The target was a BrnT family toxin from Gemmatimonadota, or possibly one domain of it. Its site combined an exposed strand edge, a neighbouring hydrophobic patch and a charged helix near the C-terminus.

Target sequence: MAILPDYFPDLEGFQWDAGNQAKNWDGHQVASGEIEQSFFNRPVIVAADRKHSRVEARHYLLGRSNEGRELTITFTIRGRLIRPIMARPMSRRERREYAQRKAVEAEGT

Starting 75-residue minibinder: MRLAVLITEDMFALYPIPRGGEPPPEAREFAEELRREGKLLAAIELEASDDPLEALRLAFAAMRRVVEEYRRRRR

Predicted complex (target, then binder):
């Protein structure tokens, strides 16, 4: 059935080009596959940067690769594609926040 | 696939809901925390295909709708 409200983005994939593919590898040793996995694995937290997104909305994702790397990914949406801008390991604060949100796995023994 | 979506003015969180089950405890705990802080605008269930991009698309759409309605009511 149709599930297309008038104002939501129709996400179809990721936008990778020379401008963002090699940069993410070189800076933090994060492969494009790990970035995509982080969007696919659950849970995931996605936040908007309201104050700094006046021209183009930027978002942050807290997620995990298939191998368990906890990553923070900055991205934007262009048309129907997710465009990753930067990816890095979570900071200590971000890891605490993310671990709390998956509490079952992070059993507080 | 069933999904729990927690929505605030500036973020959403997506959790899988097991078939025949309830939202996971961590989703309930996060929702309660957000509610206590006065930040929780909605906690909803979505049905999406196994395509993880569809889940994100629906979550973004839900967030935009919820946040826009919230802001209209506050003006």
């Amino acid at each position: 059935m149709a599930i297309l409200p008038d104002y939501f983005p129709d996400l179809e994939g990721f936008q990778w080009d020379a401008g963002n593919q090699a940069k993410n590898w070189d800076g933090h040793q994060v492969a494009s596959g790990e970035i995509e996995q982080s969007f696919f694995n659950r849970p995931v937290i996605v936040a908007a940067d309201r104050k700094h997104s006046r021209v183009e909305a930027r978002h942050y994702l807290l997620g995990r690769s298939n191998e368990g790397r906890e990553l923070t990914i900055t991205f934007t949406i262009r048309g129907r594609l997710i465009r990753p801008i930067m990816a890095r390991p979570m900071s200590r604060r971000e890891r605490r926040e993310y671990a709390q949100r998956k509490a079952v796995e992070a059993e507080g023994t | 696939m069933r999904l729990a979506v927690l929505i605030t003015e500036d973020m959403f969180a997506l959790y899988p809901i097991p078939r025949g089950g309830e939202p996971p405890p961590e989703a309930r705990e996060f929702a309660e925390e957000l509610r206590r802080e006065g930040k929780l605008l909605a906690a909803i269930e979505l049905e999406a295909s196994d395509d993880p991009l569809e889940a994100l698309r629906l979550a973004f759409a839900a967030m935009r709708r919820v946040v826009e309605e919230y802001r209209r009511r506050r003006r």

Every structure and outcome here was computed, and none was confirmed by experiment. At the start, the binder's second strand paired with the target through backbone hydrogen bonds to V44, V46 and A48. Its first helix lay against target R101 and K102, and its second covered the hydrophobic patch. Each variant was compared with the parent sequence, the best design up to that point. Swaps always refer to binder residues.

The first variant was F30→A/P52→I/F60→L. F30, in the first helix, had rested on target R101, the loop residue P52 on target F40, and F60, in the second helix, on target V46, H59, F75 and I77. Binding was predicted to weaken greatly, and no reliable pose emerged. Removing two aromatic rings may have hollowed out the interface, although no single swap could be blamed.

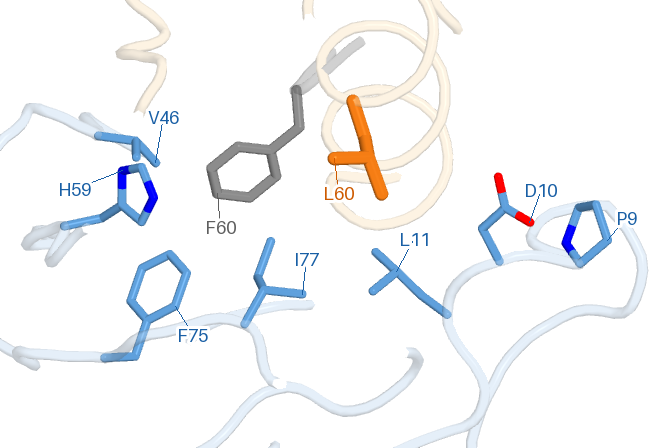
F60→L near target V46, H59, F75 and I77, with the old side chain gray, the new one orange and target residues blue. Each close-up shows one of several predicted models, with close polar atoms joined by dashes; the text follows the consensus of the predictions, so the two can differ.

Next came F12→M/E26→Y/E33→Q. F12 had paired with and packed against target V46, while in the first helix E26 touched target R101 and K102, and E33 formed a salt bridge with that arginine. The combination badly hurt predicted binding and left the pose uncertain. One possible cause was the loss of two negative charges facing a basic stretch of the target.

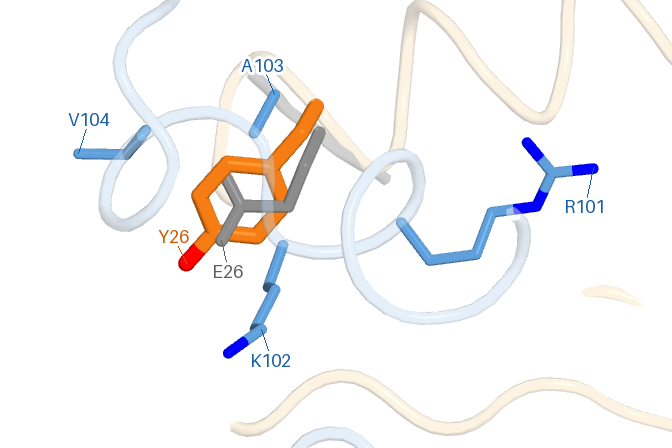
E26→Y, laid onto the earlier pose, beside target R101 to V104.

F60→L was then made alone, removing the ring that met target V46, H59, F75 and I77. It left the design a weaker binder in the prediction. The leucine only grazed target L11 and I77, and new contacts from neighbouring binder residues to target D10 and L11 did not compensate. Leucine is hydrophobic too, but it apparently lacked the reach and flat face to fill this pocket.

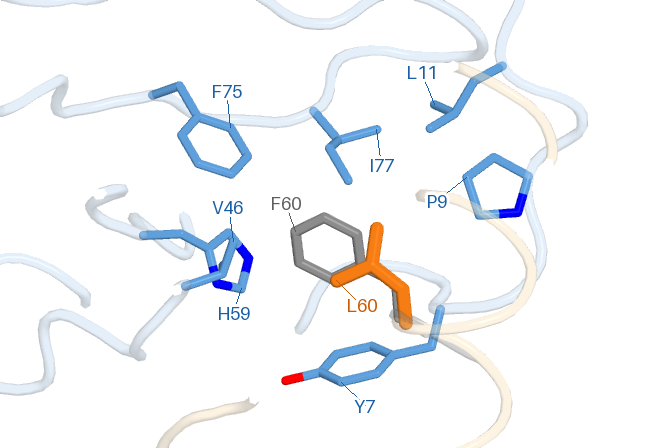
F60→L among target L11, V46, H59, F75 and I77.

L14→Q altered a residue of the pairing strand that had packed on target R42 and V44. The computed result fell below the parent sequence. Glutamine kept its backbone bond and packing with V44 and hydrogen-bonded to R42, but binder F60 lost touch with target F75 and I77. An exposed hydrogen bond, which competes with water, was probably a poor trade for leucine's fit against the arginine.

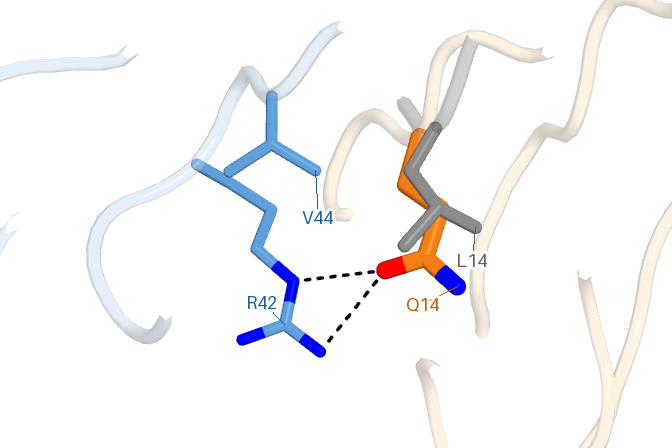
L14→Q beside target R42 and V44.

Y15→M/F30→W/A61→E/E68→R changed several regions at once. Y15, on the pairing strand, had touched target P43 and F30 had touched target R101, whereas A61 and E68 in the second helix had no steady partner. Binding was expected to strengthen, and this variant became the parent sequence. W30 spanned target I45 and R101, M15 only brushed target P43, E61 brushed target Y7 and F8, and R68 had no steady contact. The broader tryptophan ring was a plausible contributor, but its effect was not isolated.

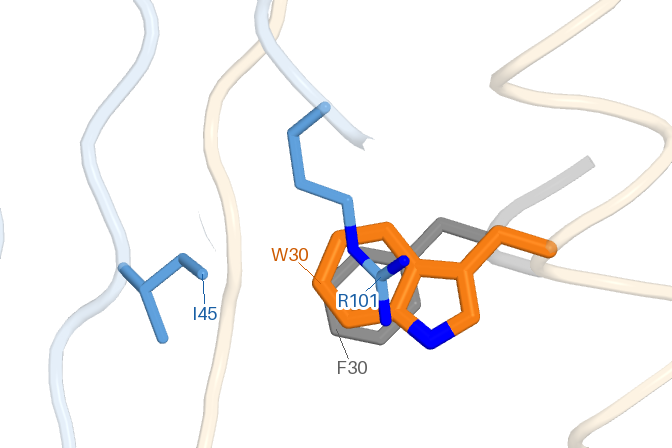
F30→W beside target I45 and R101.

E29→R/D51→R reversed two charges, in the first helix and the loop before the second, where neither residue had steadily touched the target. The pair helped predicted binding and was carried forward. R29 barely reached target Q100 and R51 made no steady contact. Elsewhere, binder M15 settled on target R101, binder E26 hydrogen-bonded to the backbone of target A103, and binder L53 met target G13. The benefit may have been indirect, through charge balance or a small shift in pose.

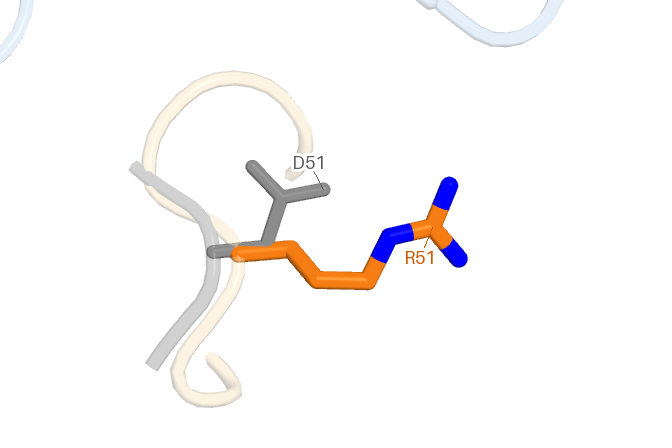
D51→R, with no target residue close enough to be drawn.

F60→L was tried again in this background, where the ring touched target F8 as well as V46, H59, F75 and I77. The swap gave a far weaker predicted binder, without a dependable pose. The earlier gains had evidently not relieved the need for a large side chain in this pocket.

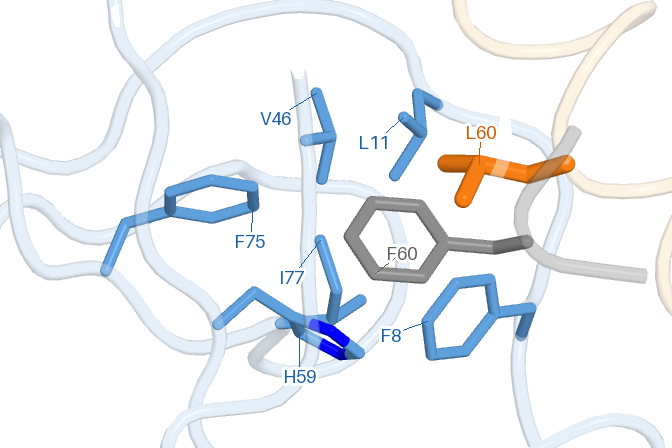
F60→L among target F8, L11, V46, H59, F75 and I77.

L53→N/R68→F changed opposite ends of the second helix. L53 had nestled among target L11, G13, F40 and I82, and R68 by now formed a salt bridge with target D6. The prediction placed the variant far below the parent sequence and could not settle on a pose. Putting a polar amide in a hydrophobic hollow and removing a charge pair could each have been costly.

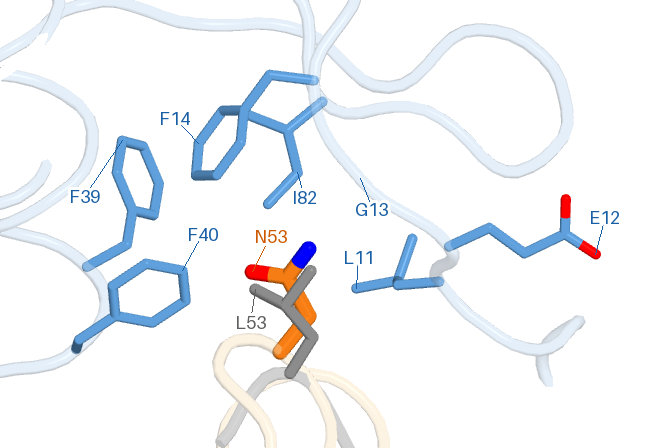
L53→N, laid onto the earlier pose, near target L11, G13, F40 and I82.

L3→F enlarged a residue in the binder's first strand that had come to rest on target R42. Binding was expected to weaken sharply, and no credible pose was found. So small a contact did not explain the result, though the rigid ring may have crowded the interface or the binder's own fold.

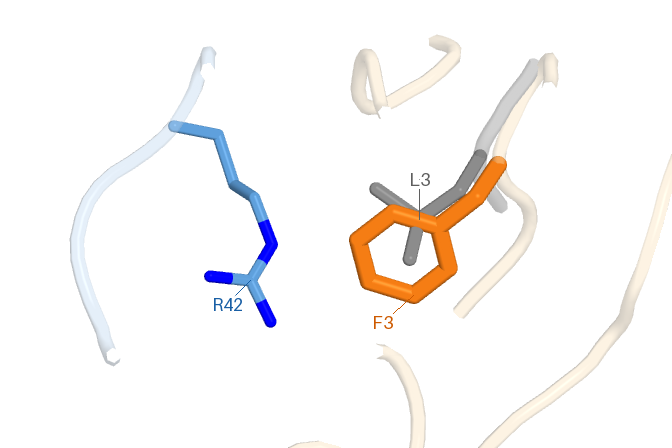
L3→F, laid onto the earlier pose, beside target R42.

In A13→I/P52→W/L53→F/F60→V, three side chains grew and one shrank. A13, on the pairing strand, had touched target I45, P52 and L53 had shared target F40, and F60 had filled its pocket. The set severely hurt modelled binding and gave no trustworthy pose. Crowding near target F40 and an underfilled pocket were both plausible, since hydrophobic residues must also match the shape available.

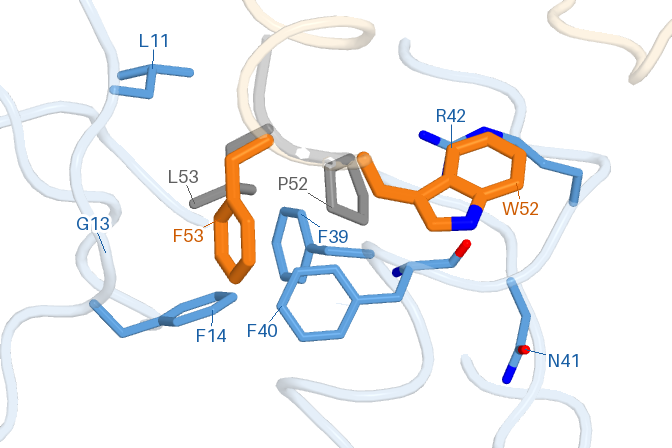
L53→F and P52→W, laid onto the earlier pose, near target L11, F39, F40 and R42.

M11→V/W30→D/R65→Y replaced residues that had packed, respectively, on target A47, on target I45 and R101, and on target D6. It produced a much weaker binder by prediction, again with an unresolved pose. Aspartate might seem a good partner for arginine, but it could not supply the broad surface that tryptophan laid over target I45. The other two swaps may have added to the loss.

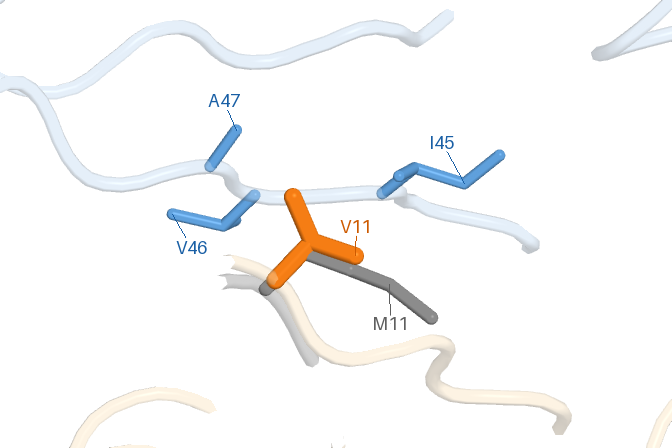
M11→V, laid onto the earlier pose, beside target I45, V46 and A47.

A13→V/F60→Y made small additions to the alanine against target I45 and to the ring in the pocket. The computed outcome lay far below the parent sequence. V13 reached target I45 and R101, while Y60 stayed on target F8 and hydrogen-bonded to target H59 but lost V46, F75 and I77. Binder E26 also let go of target K102 and A103. The hydroxyl may have drawn the ring away from the nonpolar pocket walls, though the valine could also have shifted the pose.

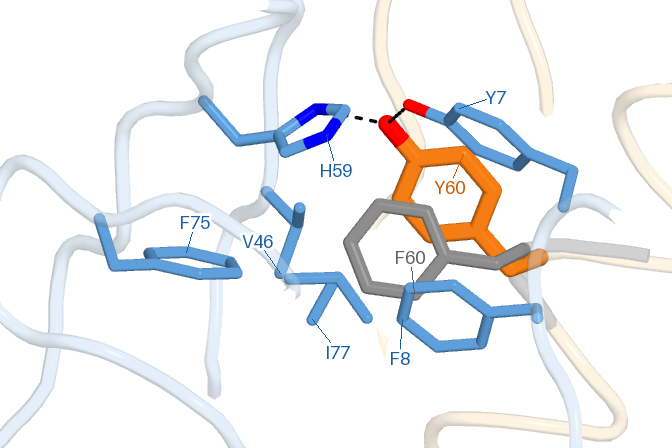
F60→Y among target F8, V46, H59, F75 and I77.

E9→I/M15→Y/A55→P restored the original tyrosine alongside two other swaps. The loop residue E9 had no steady partner, M15 lay on target R101, and A55, early in the second helix, skimmed target R42. Binding was predicted to strengthen, and all three swaps were kept. Y15 packed on target P43 and hydrogen-bonded to the backbone of target R101, while I9 and P55 added no contacts. Binder L3 left target R42, and binder E54 came near the like-charged target D10. Tyrosine's bridging of two target segments offered the most visible explanation, though proline may also have steadied the helix.

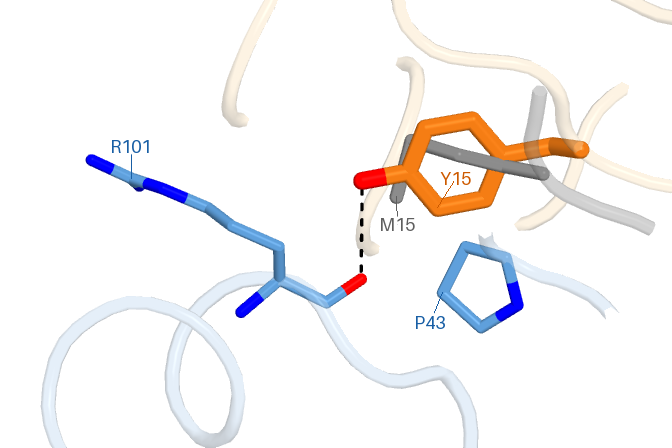
M15→Y beside target P43 and R101.

The next variant was E26→D/P52→H/L53→F/R57→A. E26 had lain along target R101 to A103, P52 and L53 around target F40, and R57, in the second helix, along the target loop from F8 to L11. These swaps hurt predicted binding. D26 lost the hydrogen bond to target A103, H52 stayed on target F40, and F53 touched more residues than leucine had. A57 retained only target L11, and binder F60 and R64 both lost target F8. A loosened grip on that loop probably outweighed any extra packing.

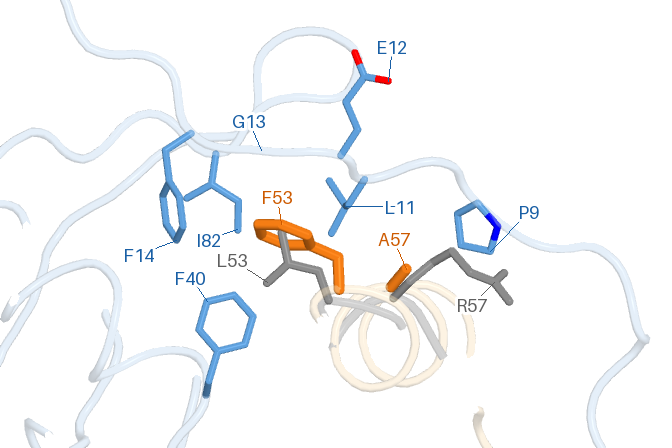
L53→F and R57→A near target P9, L11, F14, F40 and I82.

P52→R/L53→Y/E54→Y/R68→N replaced the two residues on target F40, the glutamate near target D10 and the arginine paired with target D6. The result was a much poorer predicted binder with no convincing pose. Any relief of charge repulsion was presumably overwhelmed by three bulky neighbours at the start of the helix, the lost salt bridge, or both.

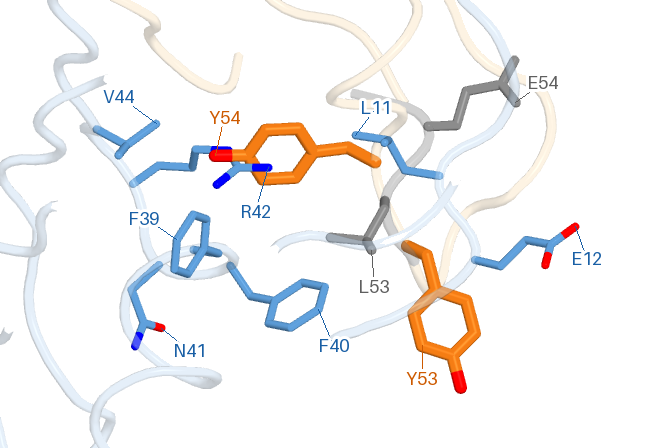
L53→Y and E54→Y, laid onto the earlier pose, near target L11, E12, F39 and F40.

L14→F/R29→K/E54→Q changed the leucine on target R42 and V44, the arginine skimming target Q100, and that same glutamate. The prediction put it far beneath the parent sequence. Q54 hydrogen-bonded to target D10 and K29 grazed target V104 and E107, but F14 kept only target V44, and binder R57 and F60 lost target F8. As with glutamine at position 14, packing on target R42 vanished and the second helix lost contacts, suggesting that leucine's shape helped seat the binder.

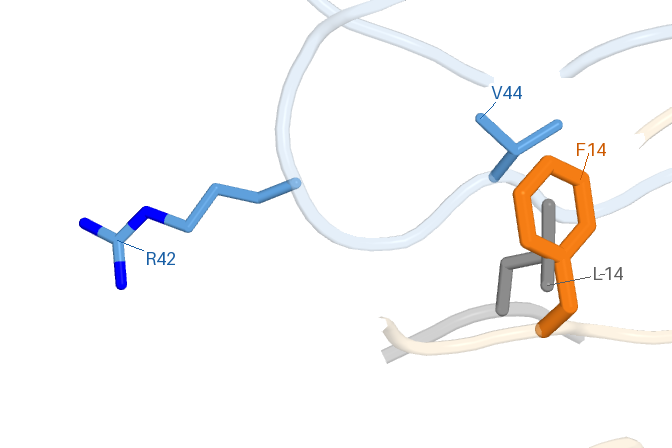
L14→F beside target R42 and V44.

E26→P acted alone on a first-helix residue that had touched target R101, K102 and A103 and hydrogen-bonded to the backbone of the last. Binding was expected to strengthen, and the variant became the parent sequence. Proline kept only the packing on target K102 and A103, so the contacts did not explain the gain. Its ring restricts the backbone and may have held the start of the helix in a suitable shape.

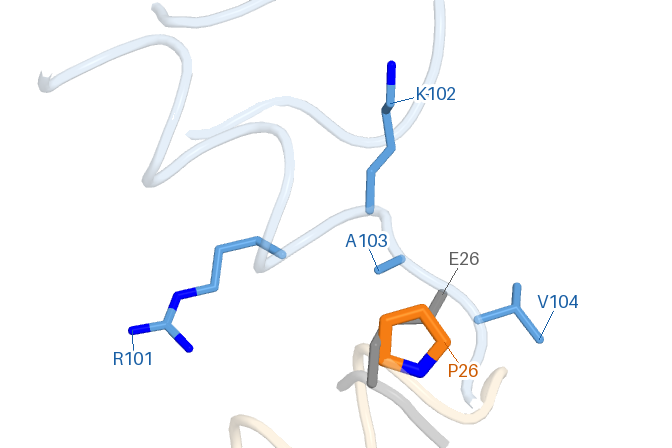
E26→P beside target R101 to V104.

Y15→H/L53→I/R57→H/R64→W followed. Y15 had bridged target P43 and R101, L53 had filled its hollow, and R57 and R64 had hydrogen-bonded to the backbone of target F8 and Y7, with R57 also pairing with target D10. Together the swaps greatly hurt modelled binding. H15 kept only its packing on target R101, I53 lost target G13 and I82, and W64 had no steady contact. H57 still lined the loop and bonded to the backbone of target P9, but lacked the salt bridge. Binder P26 and R29 also released target A103, so the loss probably had several sources.

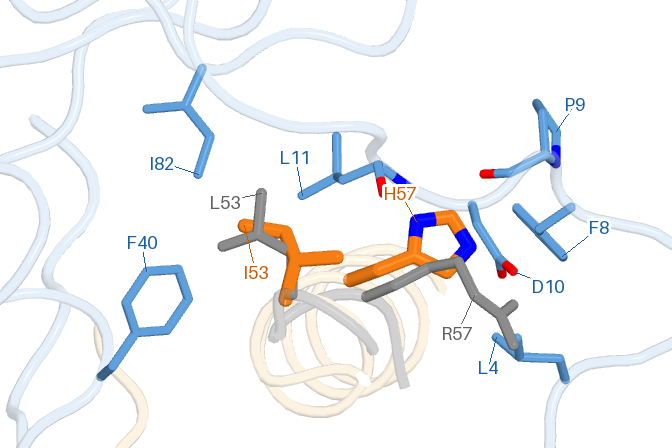
R57→H and L53→I near target F8 to L11, F40 and I82.

A13→V/P16→S/P26→H/F60→V changed residues that had, respectively, brushed target V44 and I45, rested on target R42, touched target K102 and A103, and filled the pocket. It left a far weaker binder in the prediction. V13 packed on target I45, S16 hydrogen-bonded to target R42, and H26 met target R101, K102 and V104. V60, however, kept only target F8, while binder W30 lost target I45 and binder E33 lost its salt bridge. The emptied pocket was a likely contributor, consistent with the leucine variants.

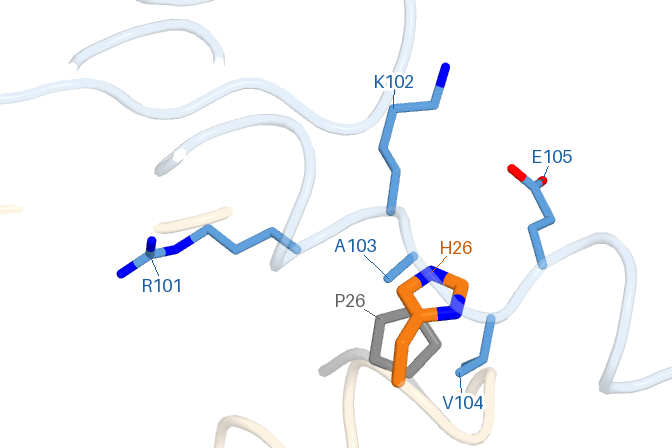
P26→H beside target R101 to E105.

The best design overall was the one completed by E26→P. It differed from the start by E9→I/E26→P/E29→R/F30→W/D51→R/A55→P/A61→E/E68→R and was predicted to bind far better, with a confidently modelled interface.

Final sequence: MRLAVLITIDMFALYPIPRGGEPPPPARRWAEELRREGKLLAAIELEASDRPLEPLRLAFEAMRRVVREYRRRRR

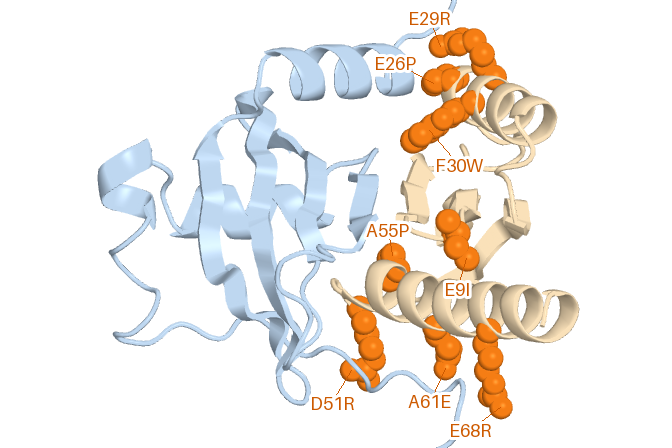
The final complex, with the target pale blue, the binder pale orange and side chains that differ from the start as orange spheres.

The predictions favored a binder that paired with the target's strand through positions 10, 12 and 14, with leucine at 14 against target R42 and V44. The clearest side-chain preference was phenylalanine at 60, in the pocket of target F8, V46, H59 and F75. Nearby, the best design kept the compact P52, L53 and L56 on target F39 and F40. Long polar side chains suited the target's N-terminal loop, where binder R57, E61 and R64 bonded to backbone and binder R57 and R68 paired with target D10 and D6. Around target R101, the favored set was binder Y15, W30 and E33, with P26 and R29 reaching target A103, although only the proline was tested alone.

The predictions disfavored leucine at 60, glutamine at 14 and phenylalanine at 3, each shown by a single swap. Combined swaps also argued, less firmly, against valine or tyrosine at 60, larger residues at 13, bulky or polar replacements at 52 and 53, and removal of the arginines along the loop. Variants that gained a hydrogen bond while giving up fitted nonpolar packing repeatedly fared worse in the predictions.